The target was a head decoration protein from Cereibacter.

Target sequence: MAPLIKPPSLGDLVKYELEPNFTRETVTLRAGTAYPLGAVLGLVATGPDAGRFAFAADEAETGETAAAAVLLEPVDATEGERRGTVLRRGPAILSRAELVFDPSLGDESQRAGRIAELTDLGLVVRETA

The site comprised strand residues Tyr16, Ala92, Ile93 and Leu123 to Arg126, helical residues Phe22 and Thr119 to Leu121, and loop residues Leu18, Glu19, Gly90, Pro91, Gly122, Glu127 and Thr128. A 63-residue minibinder faced it with two helices and their connecting loop.

Starting binder sequence: SEEEEEIERRLRELLREMARELEELGESEEDEERFREVWRRYEREFRELLREREEARRRRRRS

Predicted complex (target, then binder):
Amino acid sequence: MAPLIKPPSLGDLVKYELEPNFTRETVTLRAGTAYPLGAVLGLVATGPDAGRFAFAADEAETGETAAAAVLLEPVDATEGERRGTVLRRGPAILSRAELVFDPSLGDESQRAGRIAELTDLGLVVRETA
Amino acid sequence: SEEEEEIERRLRELLREMARELEELGESEEDEERFREVWRRYEREFRELLREREEARRRRRRS
């Protein structure tokens, strides 16, 4: 059997967080996907899932293209929508290496754009954090 | 209340100011020292605003 690889932990992702009562929210994740800890999420703007969160994607007719939150626990929503705890705003410092992006964000420029959007929320992303 | 709305506006502005200052820094040794200085300043300002927010919420409950 292959050795187990250590799964990501919240402490690996979040290096500093000023006040969880201010920075965190519980949200609903759109059904159909398993979301890992560190998932970069966008807000669904239109359609039957408006108000839910899903992976921030390159192009989405339902509007979830800008980064709006980072998931703080794994959430398996493959068979139905599920609630999860997210960072909605800073002040916080996040590890760049622990962020997980939707596969549609295939190049670094697209990912950097989402990181800039997280920074605008006060979620400071560091390479060495 | 009008007081709480003003504090919320100031919190949003403070997040943007922090982001702008930190965005300009790299990750060199000199930039790390500057980063910590900037971060500590914003941390103090944030904690003060959050205290004001809690006080404003207590005042509203009495009215």

All structures and binding effects described here were computed by prediction, not measured in the laboratory. Each mutant changed the binder and was compared with the incumbent, the best design so far.

## Mutant 1

Trp39Phe with Glu43Pro was predicted to bind far worse. No reliable binding pose emerged. In the second helix, Trp39 had covered target Tyr16 and Pro91 to Ile93, while Glu43 hydrogen-bonded to Tyr16. A smaller ring may have covered too little, or proline may have distorted the helix.

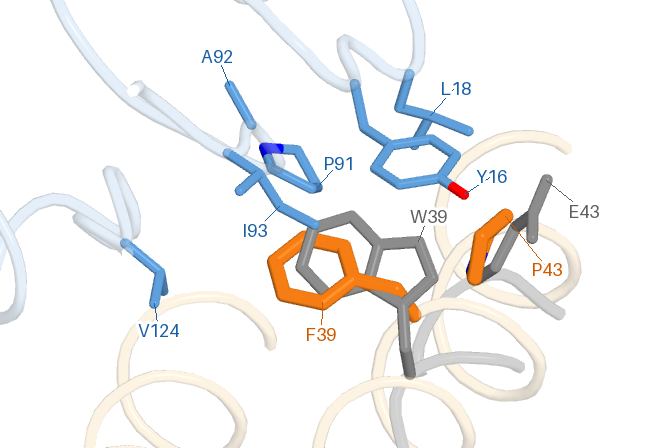
Trp39Phe and Glu43Pro near target Tyr16, Leu18 and Pro91, with old side chains gray, new ones orange and target residues blue. Here and below, any dashes link polar atoms that lie close in one sampled model; the description keeps to bonds found in a majority of the models.

## Mutant 2

Leu15Phe with Glu27Trp underperformed badly in silico. The binder could not be placed with confidence. Leu15, in the first helix, had rested on target Arg89 to Pro91. Loop residue Glu27 had formed a salt bridge with target Arg126 and hydrogen bonds to Glu127 and Thr128, a network tryptophan could not reproduce.

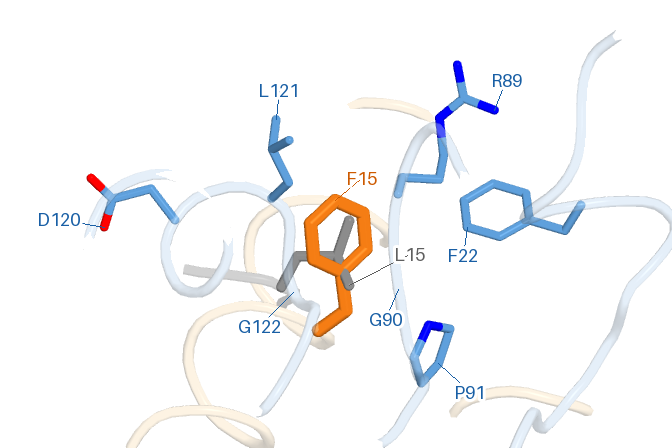
Leu15Phe beside target Phe22, Gly90 and Pro91.

## Mutant 3

Glu23Gln with Gly26Pro was predicted to strengthen binding greatly, and this mutant became the incumbent. Glu23, in the first helix, had lain against target Thr119, near the like charge of Asp120. Neutral glutamine removed that presumed repulsion and hydrogen-bonded to the backbone of target Val125. Gly26 had grazed target Arg126; proline made no lasting contact but may have stiffened the loop. The two contributions were not separated.

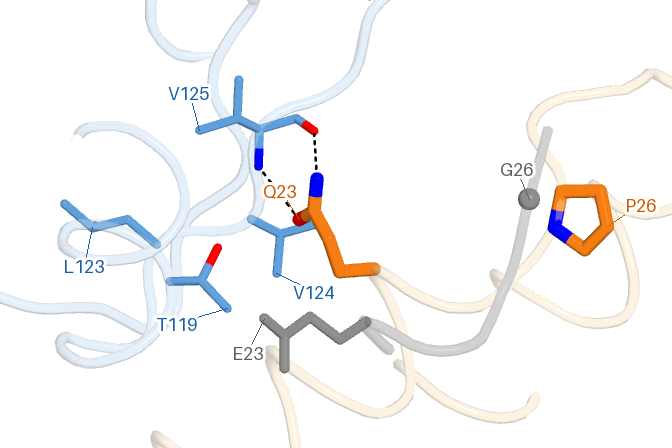
Glu23Gln and Gly26Pro near target Thr119, Val124 and Val125.

## Mutant 4

Glu32Phe with Arg47Lys was computed to be highly unfavorable. Both lay in the second helix. Glu32's salt bridge to target Arg126 gave way to packing and a backbone hydrogen bond with target Tyr16, while Lys47 lost arginine's contact with target Leu18. The pose shifted, suggesting that an anchor had been released.

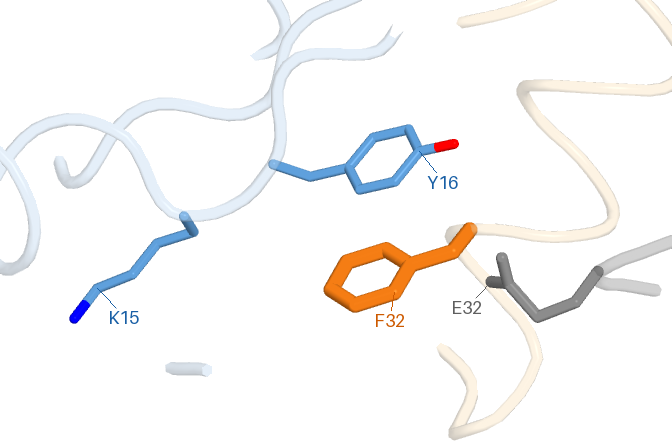
Glu32Phe near target Lys15 and Tyr16, with the old binder overlaid on the new pose.

## Mutant 5

Ala19Gln with Gln23Tyr was predicted to weaken binding sharply. Ala19, in the first helix, had sat against target Thr119 and Gly122; the longer glutamine met Thr119 and Asp120 instead. Tyr23 packed against target Thr119 but lacked the hydrogen bond to Val125. Crowding and the lost bond were both plausible causes.

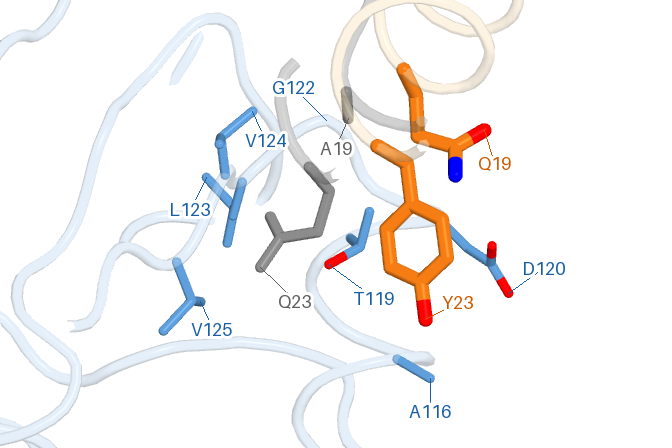
Ala19Gln and Gln23Tyr near target Thr119, Asp120 and Val125.

## Mutant 6

Leu15Met with Glu27Phe underperformed by a wide margin in silico. Methionine retained target Phe22, Gly90 and Gly122 but lost Arg89 and Pro91. Phe27 lay along target Arg126 to Thr128 without glutamate's hydrogen bonds, suggesting that packing alone was a poor substitute there.

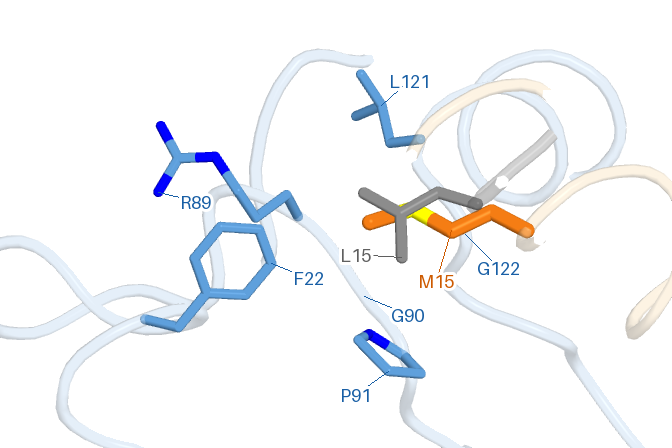
Leu15Met among target Phe22, Gly90, Pro91 and Gly122.

## Mutant 7

Leu15Arg with Phe35Leu was predicted to bind much worse. No dependable pose was found. Arginine brought charge to leucine's largely nonpolar seat around target Phe22 and Pro91. In the second helix, Leu35 replaced a larger ring that had spanned target Ile93, Val124 and Arg126. Either change could have disrupted packing.

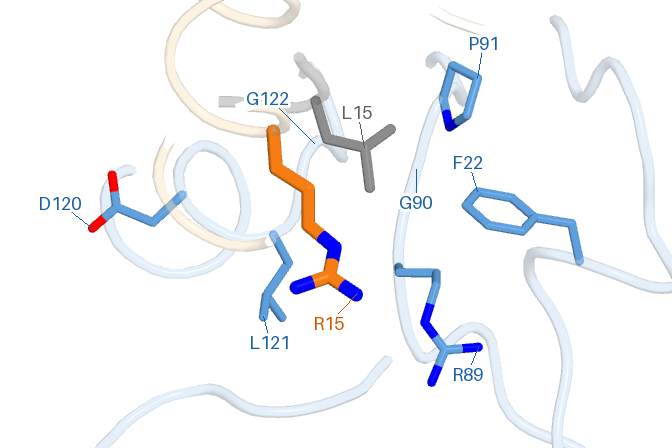
Leu15Arg facing target Phe22, Pro91 and Gly122.

## Mutant 8

Leu11Ile with Arg16Lys outperformed the incumbent in silico and replaced it. In the first helix, Ile11 preserved leucine's contact with target Phe22, and Lys16 settled against target Asp120, which arginine had only brushed. Binder Gln23 gained packing on target Val125, although binder Glu43 lost its hydrogen bond to target Tyr16. A closer fit of this helix may have explained the gain.

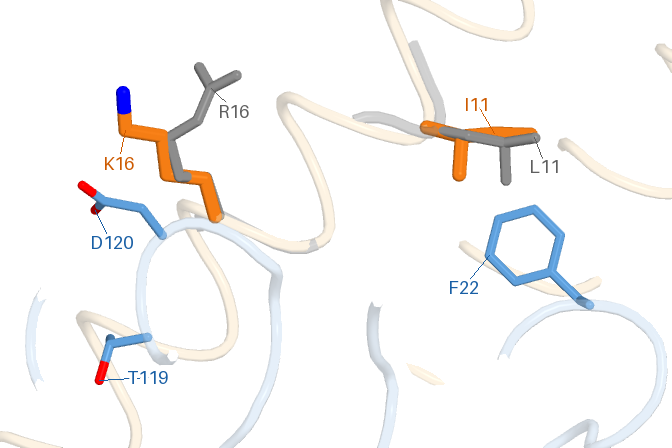
Leu11Ile and Arg16Lys with target Phe22, Thr119 and Asp120.

## Mutant 9

Arg20Ala with Gln23Ala was computed to be strongly unfavorable. Neither alanine kept a stable contact. The first helix lost Arg20's salt bridge to target Asp120, along with Gln23's packing and hydrogen bond to target Val125. These methyl side chains were apparently too short to reach the surface.

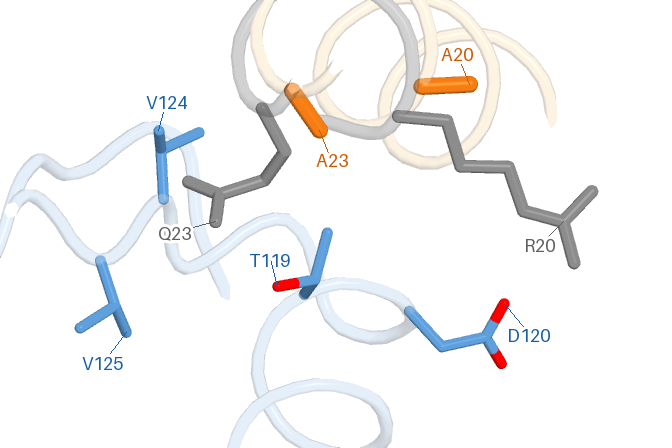
Arg20Ala and Gln23Ala opposite target Asp120, Val124 and Val125.

## Mutant 10

Gln23Arg with Glu27Arg was predicted to weaken binding substantially. Arg23 formed a salt bridge with target Asp120, and Arg27 with target Glu127. These pairings apparently could not compensate for the lost hydrogen bonds to the target backbone and the lost bridge to target Arg126.

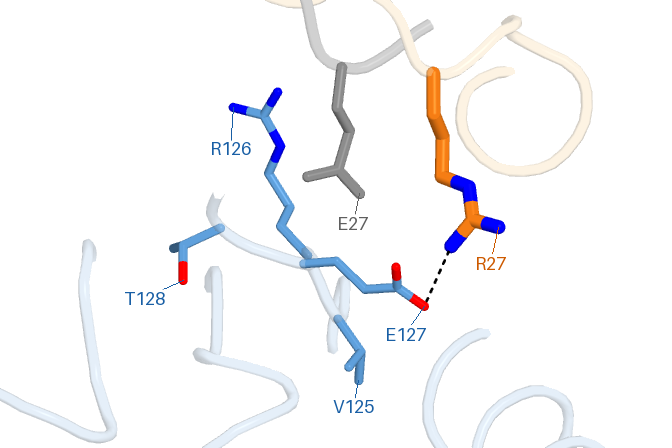
Glu27Arg beside target Arg126, Glu127 and Thr128.

## Mutant 11

Lys16Ala with Glu32Lys underperformed severely in silico. Ala16 scarcely reached target Asp120, where lysine had packed. Lys32 lost the salt bridge to target Arg126 and met target Tyr16 instead, as Phe32 had. The pose shifted again, consistent with an acid at position 32 helping to orient the binder.

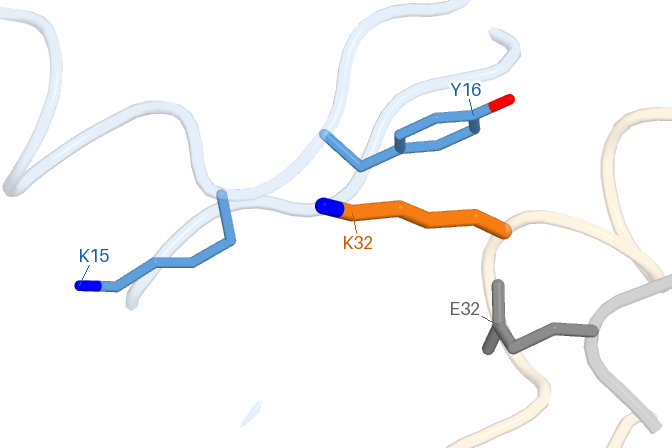
Glu32Lys near target Lys15 and Tyr16, with the old binder superposed on the new pose.

## Mutant 12

Gln23His with Leu50Tyr was predicted to bind far worse. Tyr50, in the second helix, kept leucine's contact with target Phe22 and added Leu18. His23, however, held no persistent contact, perhaps because its rigid ring could not follow glutamine's path to the backbone of target Val125.

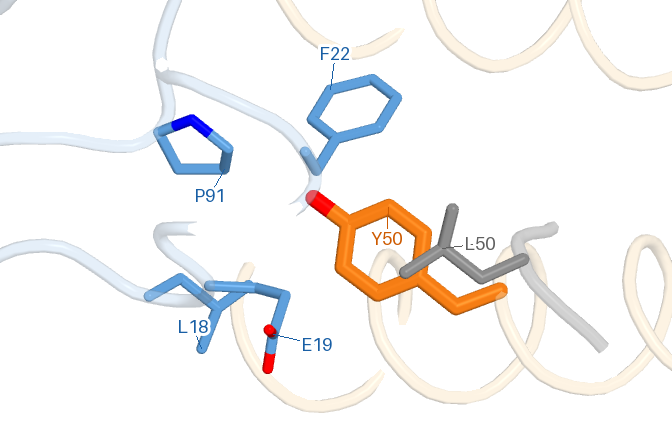
Leu50Tyr near target Leu18, Glu19 and Phe22.

## Mutant 13

Glu27Asn with Arg47Asp was computed to be very unfavorable. The shorter, neutral Asn27 hydrogen-bonded to target Arg126 but lost the salt bridge and the bonds to Glu127 and Thr128. Asp47 gave up arginine's packing on target Leu18 and salt bridge to Glu19, which it may have repelled. The pose shifted.

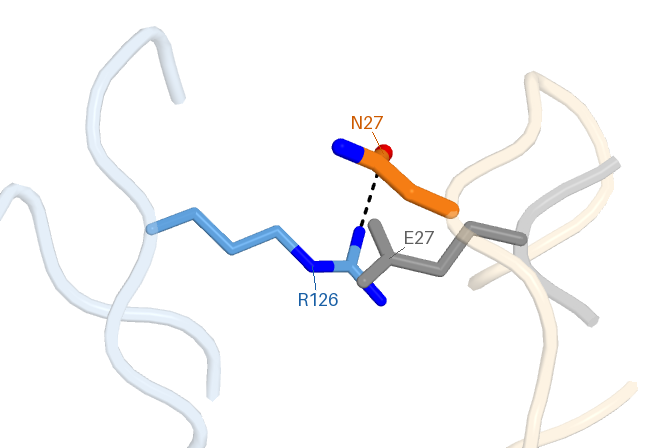
Glu27Asn beside target Arg126, with the old binder overlaid on the new pose.

## Mutant 14

Ala19His with Glu27Gln was predicted to weaken binding greatly. No credible pose remained to inspect. Histidine may have been too bulky for alanine's place against target Thr119 and Gly122, while Gln27 kept glutamate's length but lacked the charge that had paired with target Arg126.

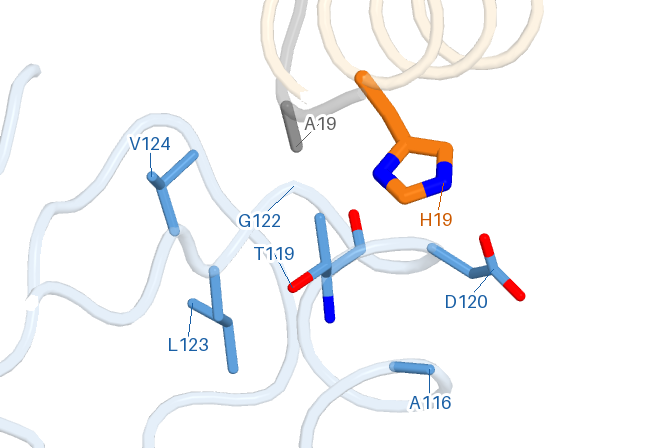
Ala19His near target Thr119, Asp120 and Gly122.

## Mutant 15

Glu27Thr with Trp39His underperformed heavily in silico. The short Thr27 only skimmed target Arg126 and Thr128, forming none of glutamate's polar bonds. His39 retained target Tyr16 but lost Pro91 to Ile93, suggesting that this patch suited a larger, less polar ring.

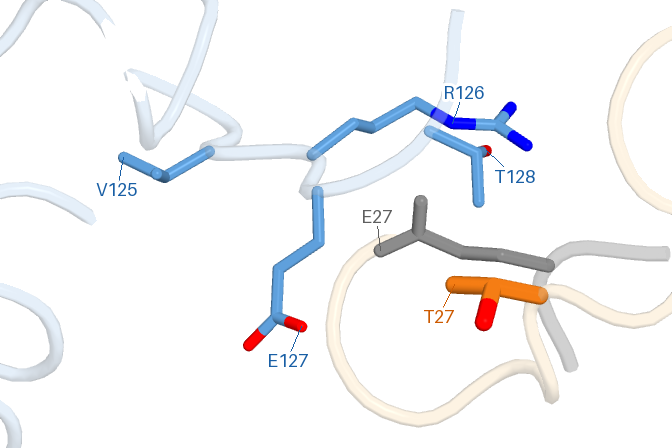
Glu27Thr near target Arg126, Glu127 and Thr128.

## Mutant 16

Gln23Phe with Phe35Glu was computed to be highly unfavorable. Phe23 lost glutamine's hold on target Thr119, Val124 and Val125. Glu35 gained salt bridges to target Lys15 and Arg126 but lost Val124, and its charge may have been poorly tolerated against nonpolar target Ile93.

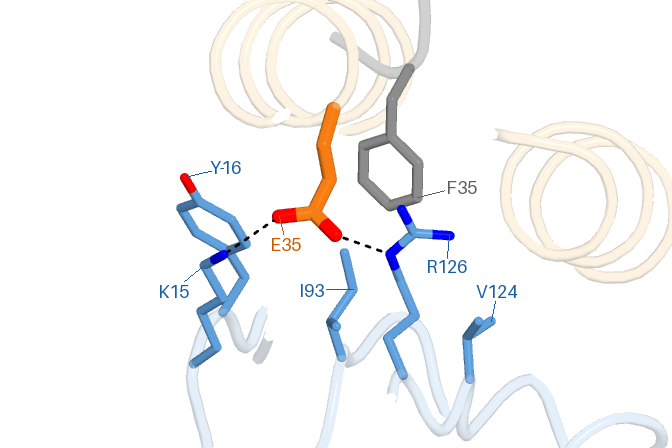
Phe35Glu among target Lys15, Ile93, Val124 and Arg126.

## Mutant 17

Leu15Val with Lys16His was predicted to bind worse, though the decline was not severe. The shorter Val15 kept target Gly90 and Pro91 and gained Gly122, but lost Phe22. His16 exchanged packing on target Asp120 for a hydrogen bond to its backbone. Binder Gln23 also lost packing on target Val125, hinting at a looser first helix.

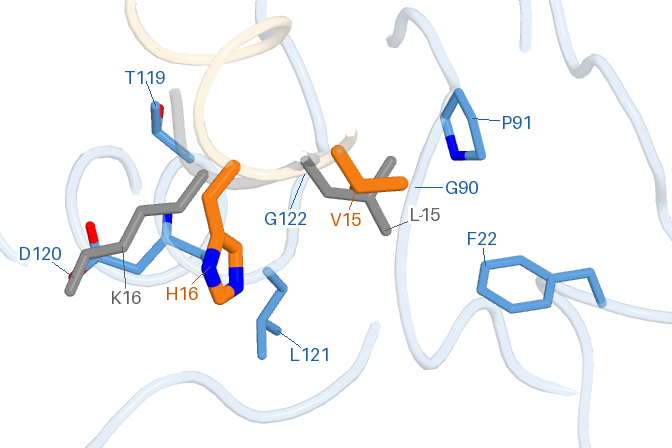
Leu15Val and Lys16His near target Phe22, Pro91 and Asp120.

## Final design and target preferences

The best design was mutant 8, which carried Leu11Ile, Arg16Lys, Glu23Gln and Gly26Pro. It had a confidently modelled interface and was predicted to bind far better than the starting binder.

Final binder sequence: SEEEEEIERRIRELLKEMARELQELPESEEDEERFREVWRRYEREFRELLREREEARRRRRRS

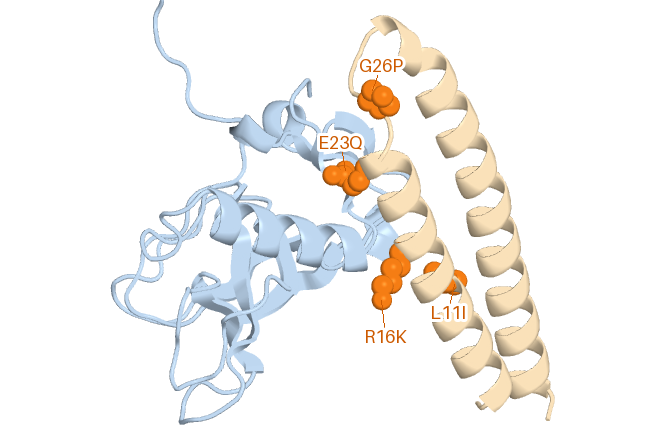
The final complex, with the target pale blue, the binder pale orange and side chains that differed from the start as orange spheres.

Because changes came in pairs, preferences at single positions remained inferences. The predictions favored a nonpolar core, with binder Ile11, Leu15, Phe46 and Leu50 around target Phe22, and Met18 and Leu22 on target Pro91 and Val124, respectively. Large aromatics, binder Phe35 and Trp39, covered target Ile93 and its neighbors, while small Ala19 fitted against target Thr119 and Gly122.

Around this core, the predictions favored specific polar partners. Binder Gln23 bonded to the backbone of target Val125, ahead of a loop containing Pro26. Binder Glu27 and Glu32 paired with target Arg126, and Glu27 also bonded to Glu127 and Thr128. Basic side chains faced the target's acids, with binder Lys16 and Arg20 at Asp120 and Arg47 at Glu19.

The predictions argued against replacing binder Gln23, Glu27, Glu32 or Leu15, enlarging Ala19, shrinking the aromatics at 35 and 39, or placing proline within the second helix. New salt bridges did not rescue mutants that had lost the hydrogen bond to the backbone of target Val125.